The target is an AH domain-containing protein.

Target sequence: MSHNALCFELAMGLECTRQIISEKLGRGSRTVDLELEAQIDILRDNKKKYENILKLAQTLATQLFQMVHTQKQLGDAFADLSLKSLELHEEFGYNADTQKLLAKNGETLLGAINFFIASVNTLVNKTIEDTLMTVKQYENARIEYDAYRTDLEELNLGPRDANTLPKIEQSQHLFQIHKEKYDKMRSDVSVKLKFLEENKVKFFLAF

Starting nanobody, numbered sequentially along the chain: EVQLVESGGGVVQPGGSLRLSCVASRIDFNSFYMAWYRQTPGNQRDWLATIFLNGVTLYADSVKGRFTVSRDNAKNTVYLQMNSLRPEDTALYYCRDYLNDYWGQGTLVTVSS

Folding the sequences together gives this model.
């Protein structure tokens, strides 16, 4: 890498920082894809909602396990009383069998709850998280693209002479590189969001 | 076809500690509920603790605060750390794959002075 290319790259690092600050102050132009950015906001909101579903499903599994355990204890207590009572043998035996049947049904539900938790956990902590990592790369690429676009626009408003034309040509080249990177990242996010939308039902079918 | 092997049992004085291990020999360790039980002669097995695949734990009141269950899914191993042991904790200790209903052969814990 030439010495001049390194110095130009370091200056563009400062321009990216200036671009970020300018945008936060409500100044400077920002490239906007309104539809894609609205979809990204929806994804972030949905991730929070799905995290709450995971928390509630885990709480439900904990409470159901404790309930099933108590049902087994209750069934065992009735079974013991059934063995000790001629008068109430059948009544205690019936109650013992009922609680043990309910506990067995609860175990089936525990299995279903855990498949559901595993499925939603994969959606939230693997699939959505992977998409949000790509969104971060897209947002960084947008900032870089806007910084190089702004730099080129400022150079184009200035003088055109032997001192400035090489800088303008280098800026045009860097702009094109970062435009292509931005377009690639934008496409990648769009593809991942489409995948999530087309497959969302599959993650919630188990429950 | 699947074996659960408990280890770490032994003789300990009251107030002592032991750490039990349960190694699954050949299972997909995505078994969701792993549990510890104990049994004294002439009695049925008593549930002590359960650990979920994601690390959530449940305890029987009789051992809450004294026993800690943990799991290392990469090693197919579940642990029971037993502290402040009492003579009434003397029992044969079993691990169980709760939903698949697999049991180990047990490891003996004796708490005596």
């Amino acid at each position: 890498m030439s010495h001049n290319a390194l110095c130009f790259e370091l200056a563009m690092g400062l321009e990216c920082t200036r671009q970020i600050i300018s945008e936060k102050l409500g100044r400077g132009s920002r490239t906007v894809d309104l539809e894609l950015e609205a979809q990204i906001d929806i994804l972030r909101d949905n991730k929070k909602k799905y995290e709450n579903i995971l928390k509630l499903a885990q709480t439900l599994a904990t409470q159901l396990f404790q309930m099933v355990h108590t049902q087994k204890q209750l069934g065992d207590a009735f079974a013991d009383l059934s063995l000790k009572s001629l008068e109430l043998h059948e009544e205690f035996g019936y109650n013992a069998d009922t609680q043990k049947l309910l506990a067995k049904n609860g175990e089936t539900l525990l299995g279903a709850i855990n498949f559901f938790i595993a499925s939603v956990n994969t959606l939230v902590n693997k699939t959505i998280e992977d998409t949000l990592m790509t969104v971060k790369q897209y947002e960084n690429a947008r900032i870089e693209y806007d910084a190089y676009r702004t730099d080129l626009e400022e150079l184009n408003l200035g003088p055109r002479d032997a001192n400035t034309l090489p800088k303008i040509e280098q800026s045009q080249h860097l702009f094109q590189i970062h435009k292509e990177k931005y377009d690639k990242m934008r496409s990648d996010v769009s593809v991942k969001l489409k995948f999530l939308e087309e497959n969302k039902v599959k993650f919630f079918l188990a429950f | 076809e699947v074996q659960l092997v408990e280890s770490g049992g032994g003789v300990v004085q009251p107030g002592g500690s032991l750490r039990l291990s349960c190694v699954a020999s050949r299972i997909d360790f995505n078994s969701f509920y792993m549990a510890w039980y104990r049994q004294t002669p002439g009695n049925q097995r008593d549930w002590l603790a359960t650990i979920f695949l994601n690390g959530v734990t449940l305890y029987a009141d009789s051992v809450k605060g004294r026993f800690t269950v943990s799991r290392d899914n990469a090693k197919n191993t579940v642990y029971l750390q037993m502290n402040s042991l009492r003579p009434e904790d003397t029992a044969l200790y079993y691990c169980r794959d709760y939903l698949n209903d697999y049991w180990g052969q047990g490891t003996l814990v004796t708490v005596s002075s």

All structures and binding outcomes here are computer predictions rather than measurements.

## Y33W

Carrying Y33W, the binder is predicted to bind far worse than the parent, here the starting design. In CDR1, Y33 rests against target L110 and N114 and hydrogen bonds to the L110 backbone. The mutant cannot be placed reliably on the target. Tryptophan lacks the hydroxyl and has a larger ring system, which may not fit this site.

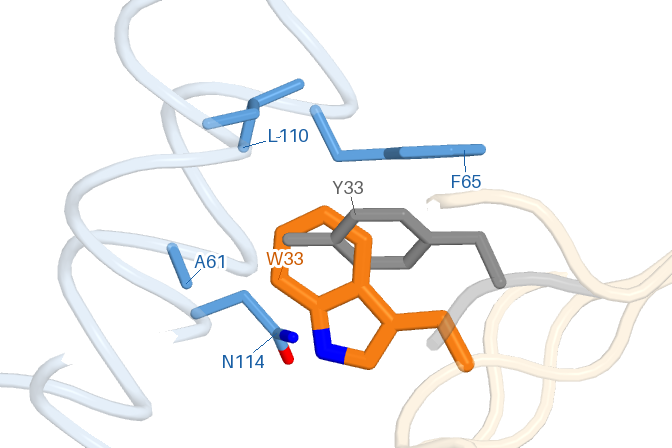
Y33W beside target A61, F65, L110 and N114, with the old side chain gray, the new one orange and target residues blue. These views use one predicted model apiece and draw its polar contacts as dashes; the text goes by what most predictions agree on, which may be fewer bonds.

## L58F

L58F likely makes a much poorer binder than the parent. The binder's L58, in CDR2, lies against target T62, F65 and Q66. With phenylalanine there, no dependable binding mode emerges, perhaps because the larger, rigid ring crowds the target helix.

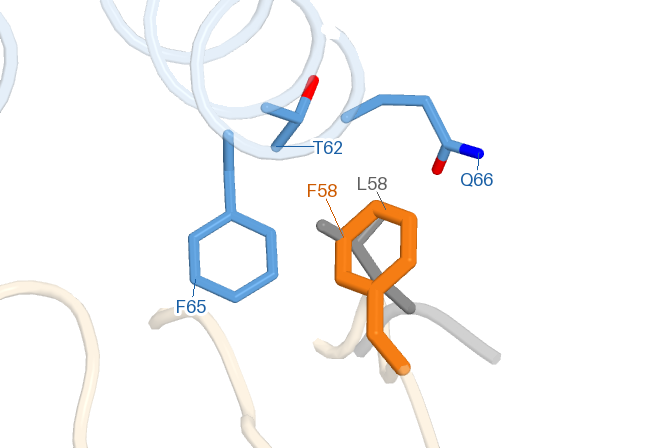
L58F with target T62, F65 and Q66.

## Y98H

Our model estimates that Y98H greatly diminishes binding. Y98, in CDR3, contacts target F65 and E107 and hydrogen bonds to both K72 and E107, whereas the mutant's placement is uncertain. Histidine can form hydrogen bonds, but it is shorter and probably cannot reach the same partners.

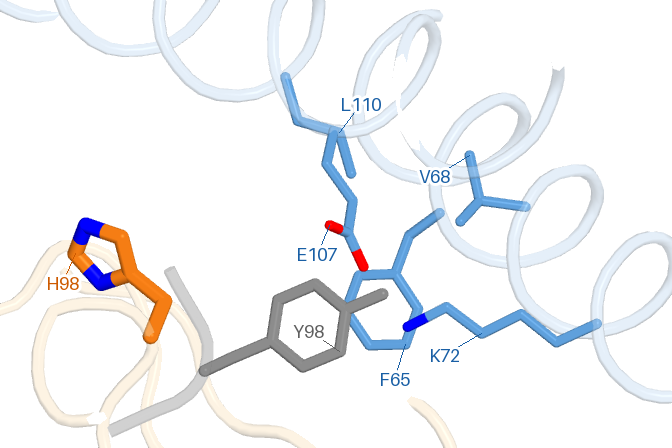
Y98H laid onto the parent's pose, with target F65, V68, K72, E107 and L110.

## Y33I/L58V

The predicted effect of Y33I/L58V is to raise affinity. In CDR1, I33 still touches target L110 but gives up the tyrosine's hydrogen bond and its contact with N114. In CDR2, V58 retains target Q66 and loses T62 and F65.

These losses do not explain the gain, although smaller aliphatic side chains may let the binder settle more comfortably against the helices. Neither substitution can be credited alone, and both pass into the new parent.

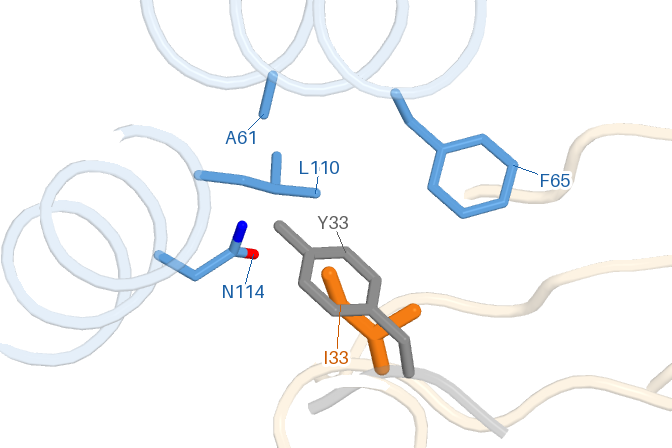
Y33I with target A61, F65, L110 and N114.

## N54P/R96Y

With N54P/R96Y, the binder is expected to bind much more weakly than the parent. N54 in CDR2 hydrogen bonds to target Q58, while R96 in CDR3 sits near another positive charge, target K72. The mutant yields no trustworthy complex. Tyrosine should relieve the repulsion but adds a bulky ring, and proline removes the hydrogen-bonding group while constraining the backbone. Either could be responsible.

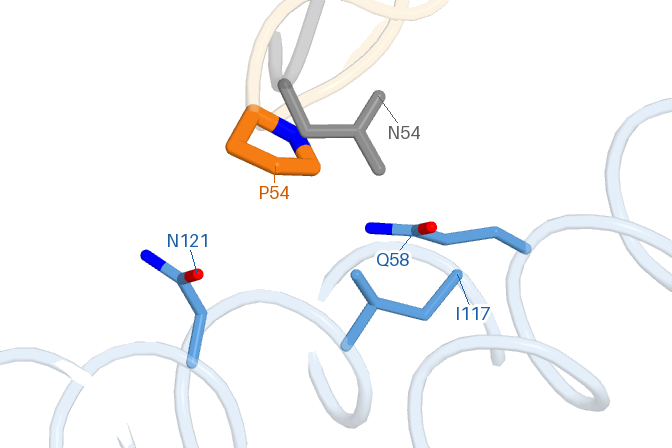
N54P with target Q58, I117 and N121.

## F32S/L99Q

F32S/L99Q likely gives a poorer binder than the parent. F32 in CDR1 lies against target N114, F115 and A118, whereas serine only grazes N114. In CDR3, the contact of L99 with target G111 becomes marginal with glutamine. Trading two hydrophobic side chains for polar ones plausibly buries less nonpolar surface, but their contributions cannot be separated.

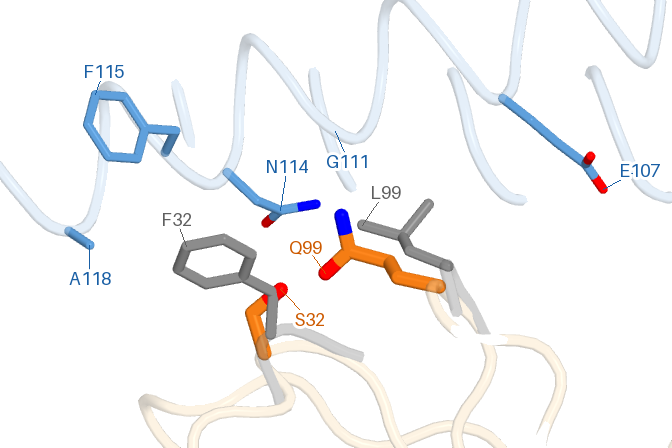
F32S/L99Q with target E107, G111, N114, F115 and A118.

## I33F

The model estimates that I33F sharply weakens binding. The parent's I33 contacts target L110, but the mutant has no well-defined position on the target. Together with the tryptophan result, this suggests that a compact, branched side chain suits this CDR1 site better than an aromatic ring without tyrosine's hydroxyl.

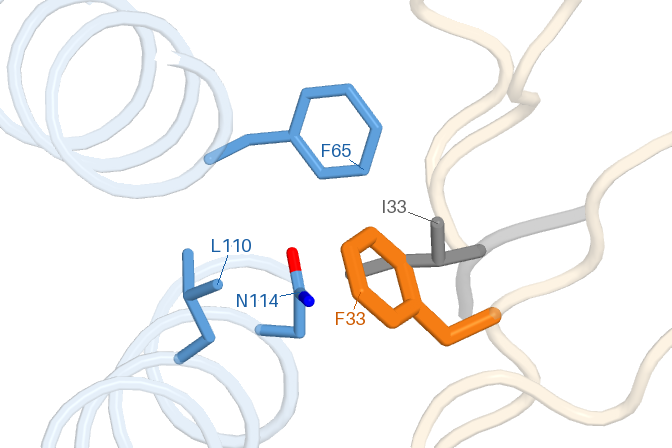
I33F with target F65, L110 and N114.

## Y98E

The computed effect of Y98E is a large drop in affinity. The parent's tyrosine bridges target K72 and E107 while touching F65, and no reliable complex is found without it. Glutamate could in principle pair with K72, but it lacks the ring and may be repelled by E107.

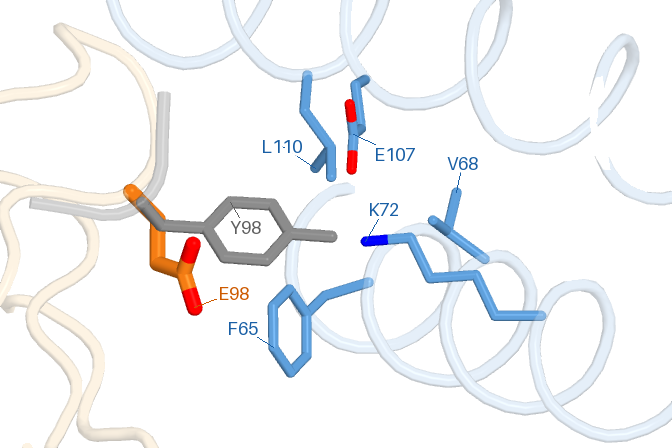
Y98E with target F65, V68, K72, E107 and L110.

## I33F/V56T

Carrying I33F/V56T, the binder is predicted to bind far less well than the parent. In the parent, I33 meets target L110, and V56 in CDR2 meets target Q58. The mutant's arrangement is unresolved. I33F alone already causes a large predicted loss, so the polar threonine offers no evident rescue, and its own effect is unknown.

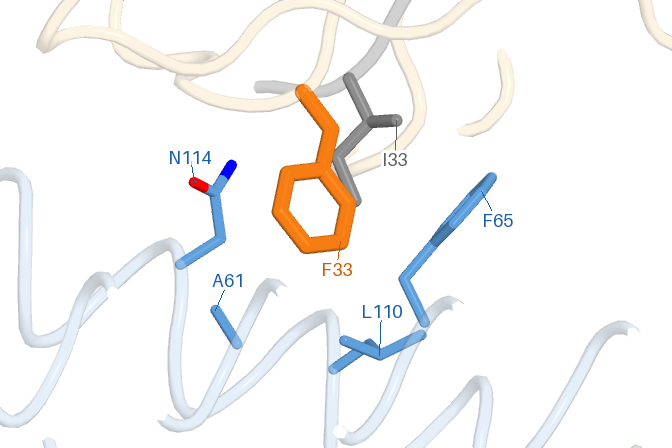
I33F with target A61, F65, L110 and N114.

## N54T

N54T likely makes a better binder than the parent. Like asparagine, threonine touches target Q58 and hydrogen bonds to it, and the binder's neighboring L53 gains a contact with target A118. The branched side chain may favor a CDR2 shape that brings this leucine to the target while preserving the polar interaction. N54T is carried forward.

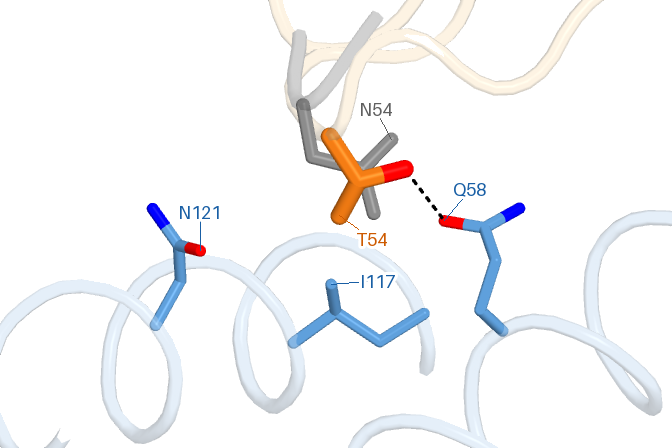
N54T with target Q58, I117 and N121.

## F52L

Our model estimates that F52L severely reduces binding. F52 in CDR2 spans two helical stretches of the target, touching Q58, A61, T62 and F65 on one and N114 on the other. The mutant cannot be positioned with confidence. Leucine is also hydrophobic, but probably cannot replace the ring's broad, flat surface.

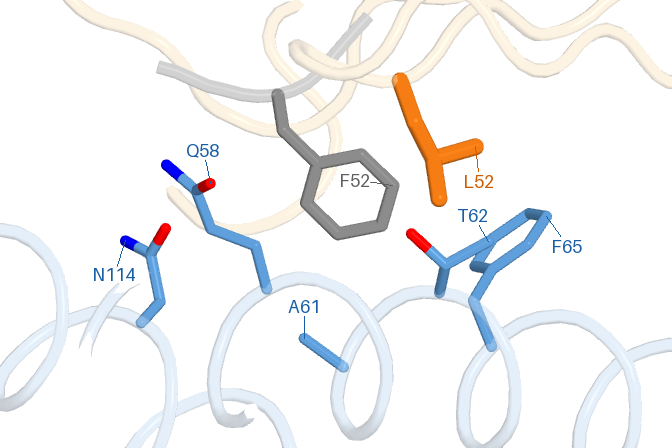
F52L with target Q58, A61, T62, F65 and N114.

## V56Y

V56Y leaves predicted affinity about unchanged. Valine and tyrosine at this CDR2 position both contact target Q58, and the ring finds no further partner. The site appears to have room for bulk without rewarding it, and the parent keeps V56.

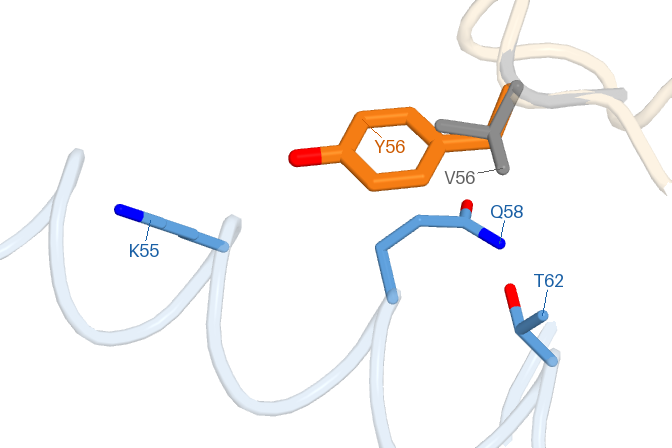
V56Y with target K55, Q58 and T62.

## F32L

With F32L, the binder is expected to bind better than the parent. F32 contacts target N114, F115 and A118, whereas leucine has no consistent partner on the target. Elsewhere, the backbone of binder S31 gains a hydrogen bond to target N114, and binder L53 reaches target I117 and N121, although binder F52 loses its N114 contact.

The benefit therefore seems indirect: removing the ring may let CDR1 and CDR2 settle differently along this helix. F32L joins the parent.

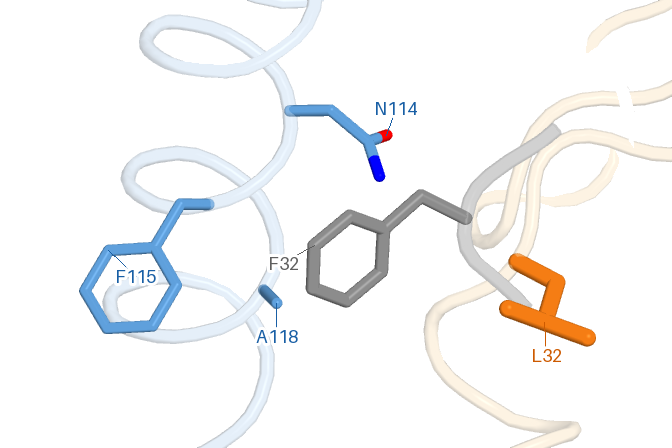
F32L with target N114, F115 and A118.

## T50V

T50V gives a binder likely on par with the parent. Threonine and valine have similar shapes, and both rest against target F65 from CDR2. The hydroxyl thus seems to matter little here, and T50 is retained.

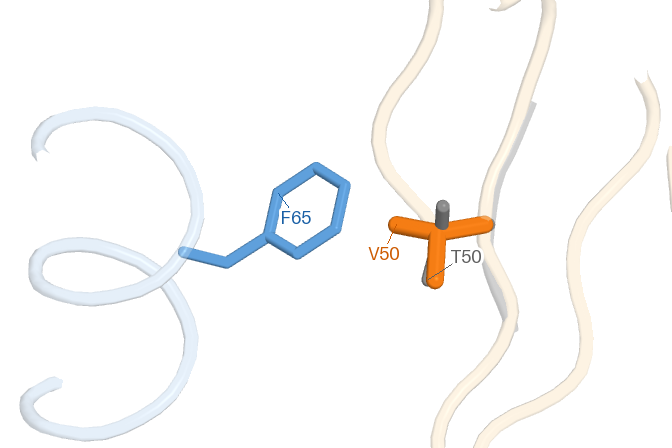
T50V with target F65.

## S31I/F52L

The model estimates that S31I/F52L greatly weakens binding. In CDR1, I31 touches target A118 and N121, but the backbone hydrogen bond that S31 makes to N114 is gone. L52 keeps target T62 and F65 while losing Q58 and A61.

The rest of CDR2 also changes partners. Binder V56 and V58 gain target T62 and F65, respectively, but binder L53 loses target A118 and N121, and T54 no longer hydrogen bonds to target Q58. Given its effect alone in an earlier parent, F52L is a plausible cause, though S31I may contribute. Neither is kept.

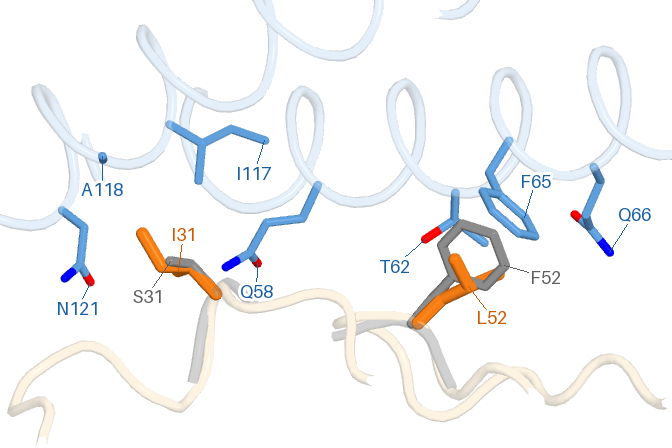
S31I/F52L with the parent laid onto the mutant's pose, near target Q58, T62, F65, A118 and N121.

## The resulting design and what the target favors

The best design carries F32L/Y33I/N54T/L58V. It is predicted to bind far better than the starting nanobody, and its interface is modelled with confidence.

Final sequence: EVQLVESGGGVVQPGGSLRLSCVASRIDFNSLIMAWYRQTPGNQRDWLATIFLTGVTVYADSVKGRFTVSRDNAKNTVYLQMNSLRPEDTALYYCRDYLNDYWGQGTLVTVSS

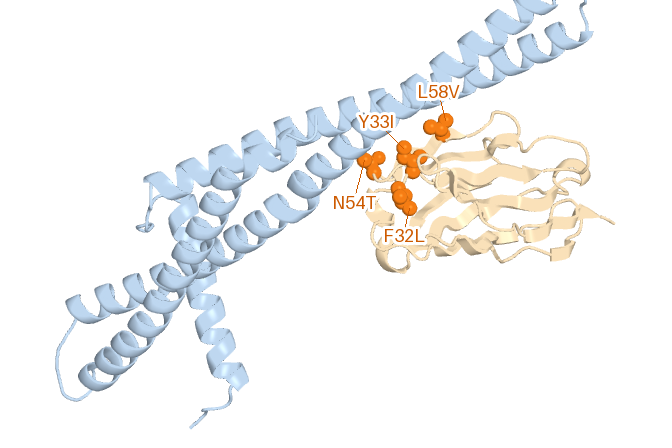
The whole final complex, with the target pale blue, the binder pale orange and side chains that differ from the start as orange spheres.

The predictions favor a binder anchored by two aromatic residues. F52 covers target Q58, A61, T62 and F65, while Y98 lies against target F65 and L110 and hydrogen bonds to K72 and E107. Framework W47 and a small branched residue at binder position 50 also meet target F65. Aliphatic side chains cover the other helical stretch, with binder I33 and L99 around target L110 and N114, and binder L53 against target I117, A118 and N121.

Around these anchors, the predictions favor modest size: leucine at binder position 32, and isoleucine at 33 paired with valine at 58. They also favor hydrogen bonds from threonine at 54 to target Q58 and from the backbone at 31 to target N114. Binder position 56 accepts either valine or tyrosine.

The changes to avoid in the binder, by these predictions, are tryptophan or phenylalanine at 33, phenylalanine at 58, leucine at 52, and histidine or glutamate at 98, along with the pairs N54P/R96Y and F32S/L99Q. Overall, the modelled target rewards keeping both aromatic anchors and surrounding them with compact side chains that appear to let the loops fit its helices.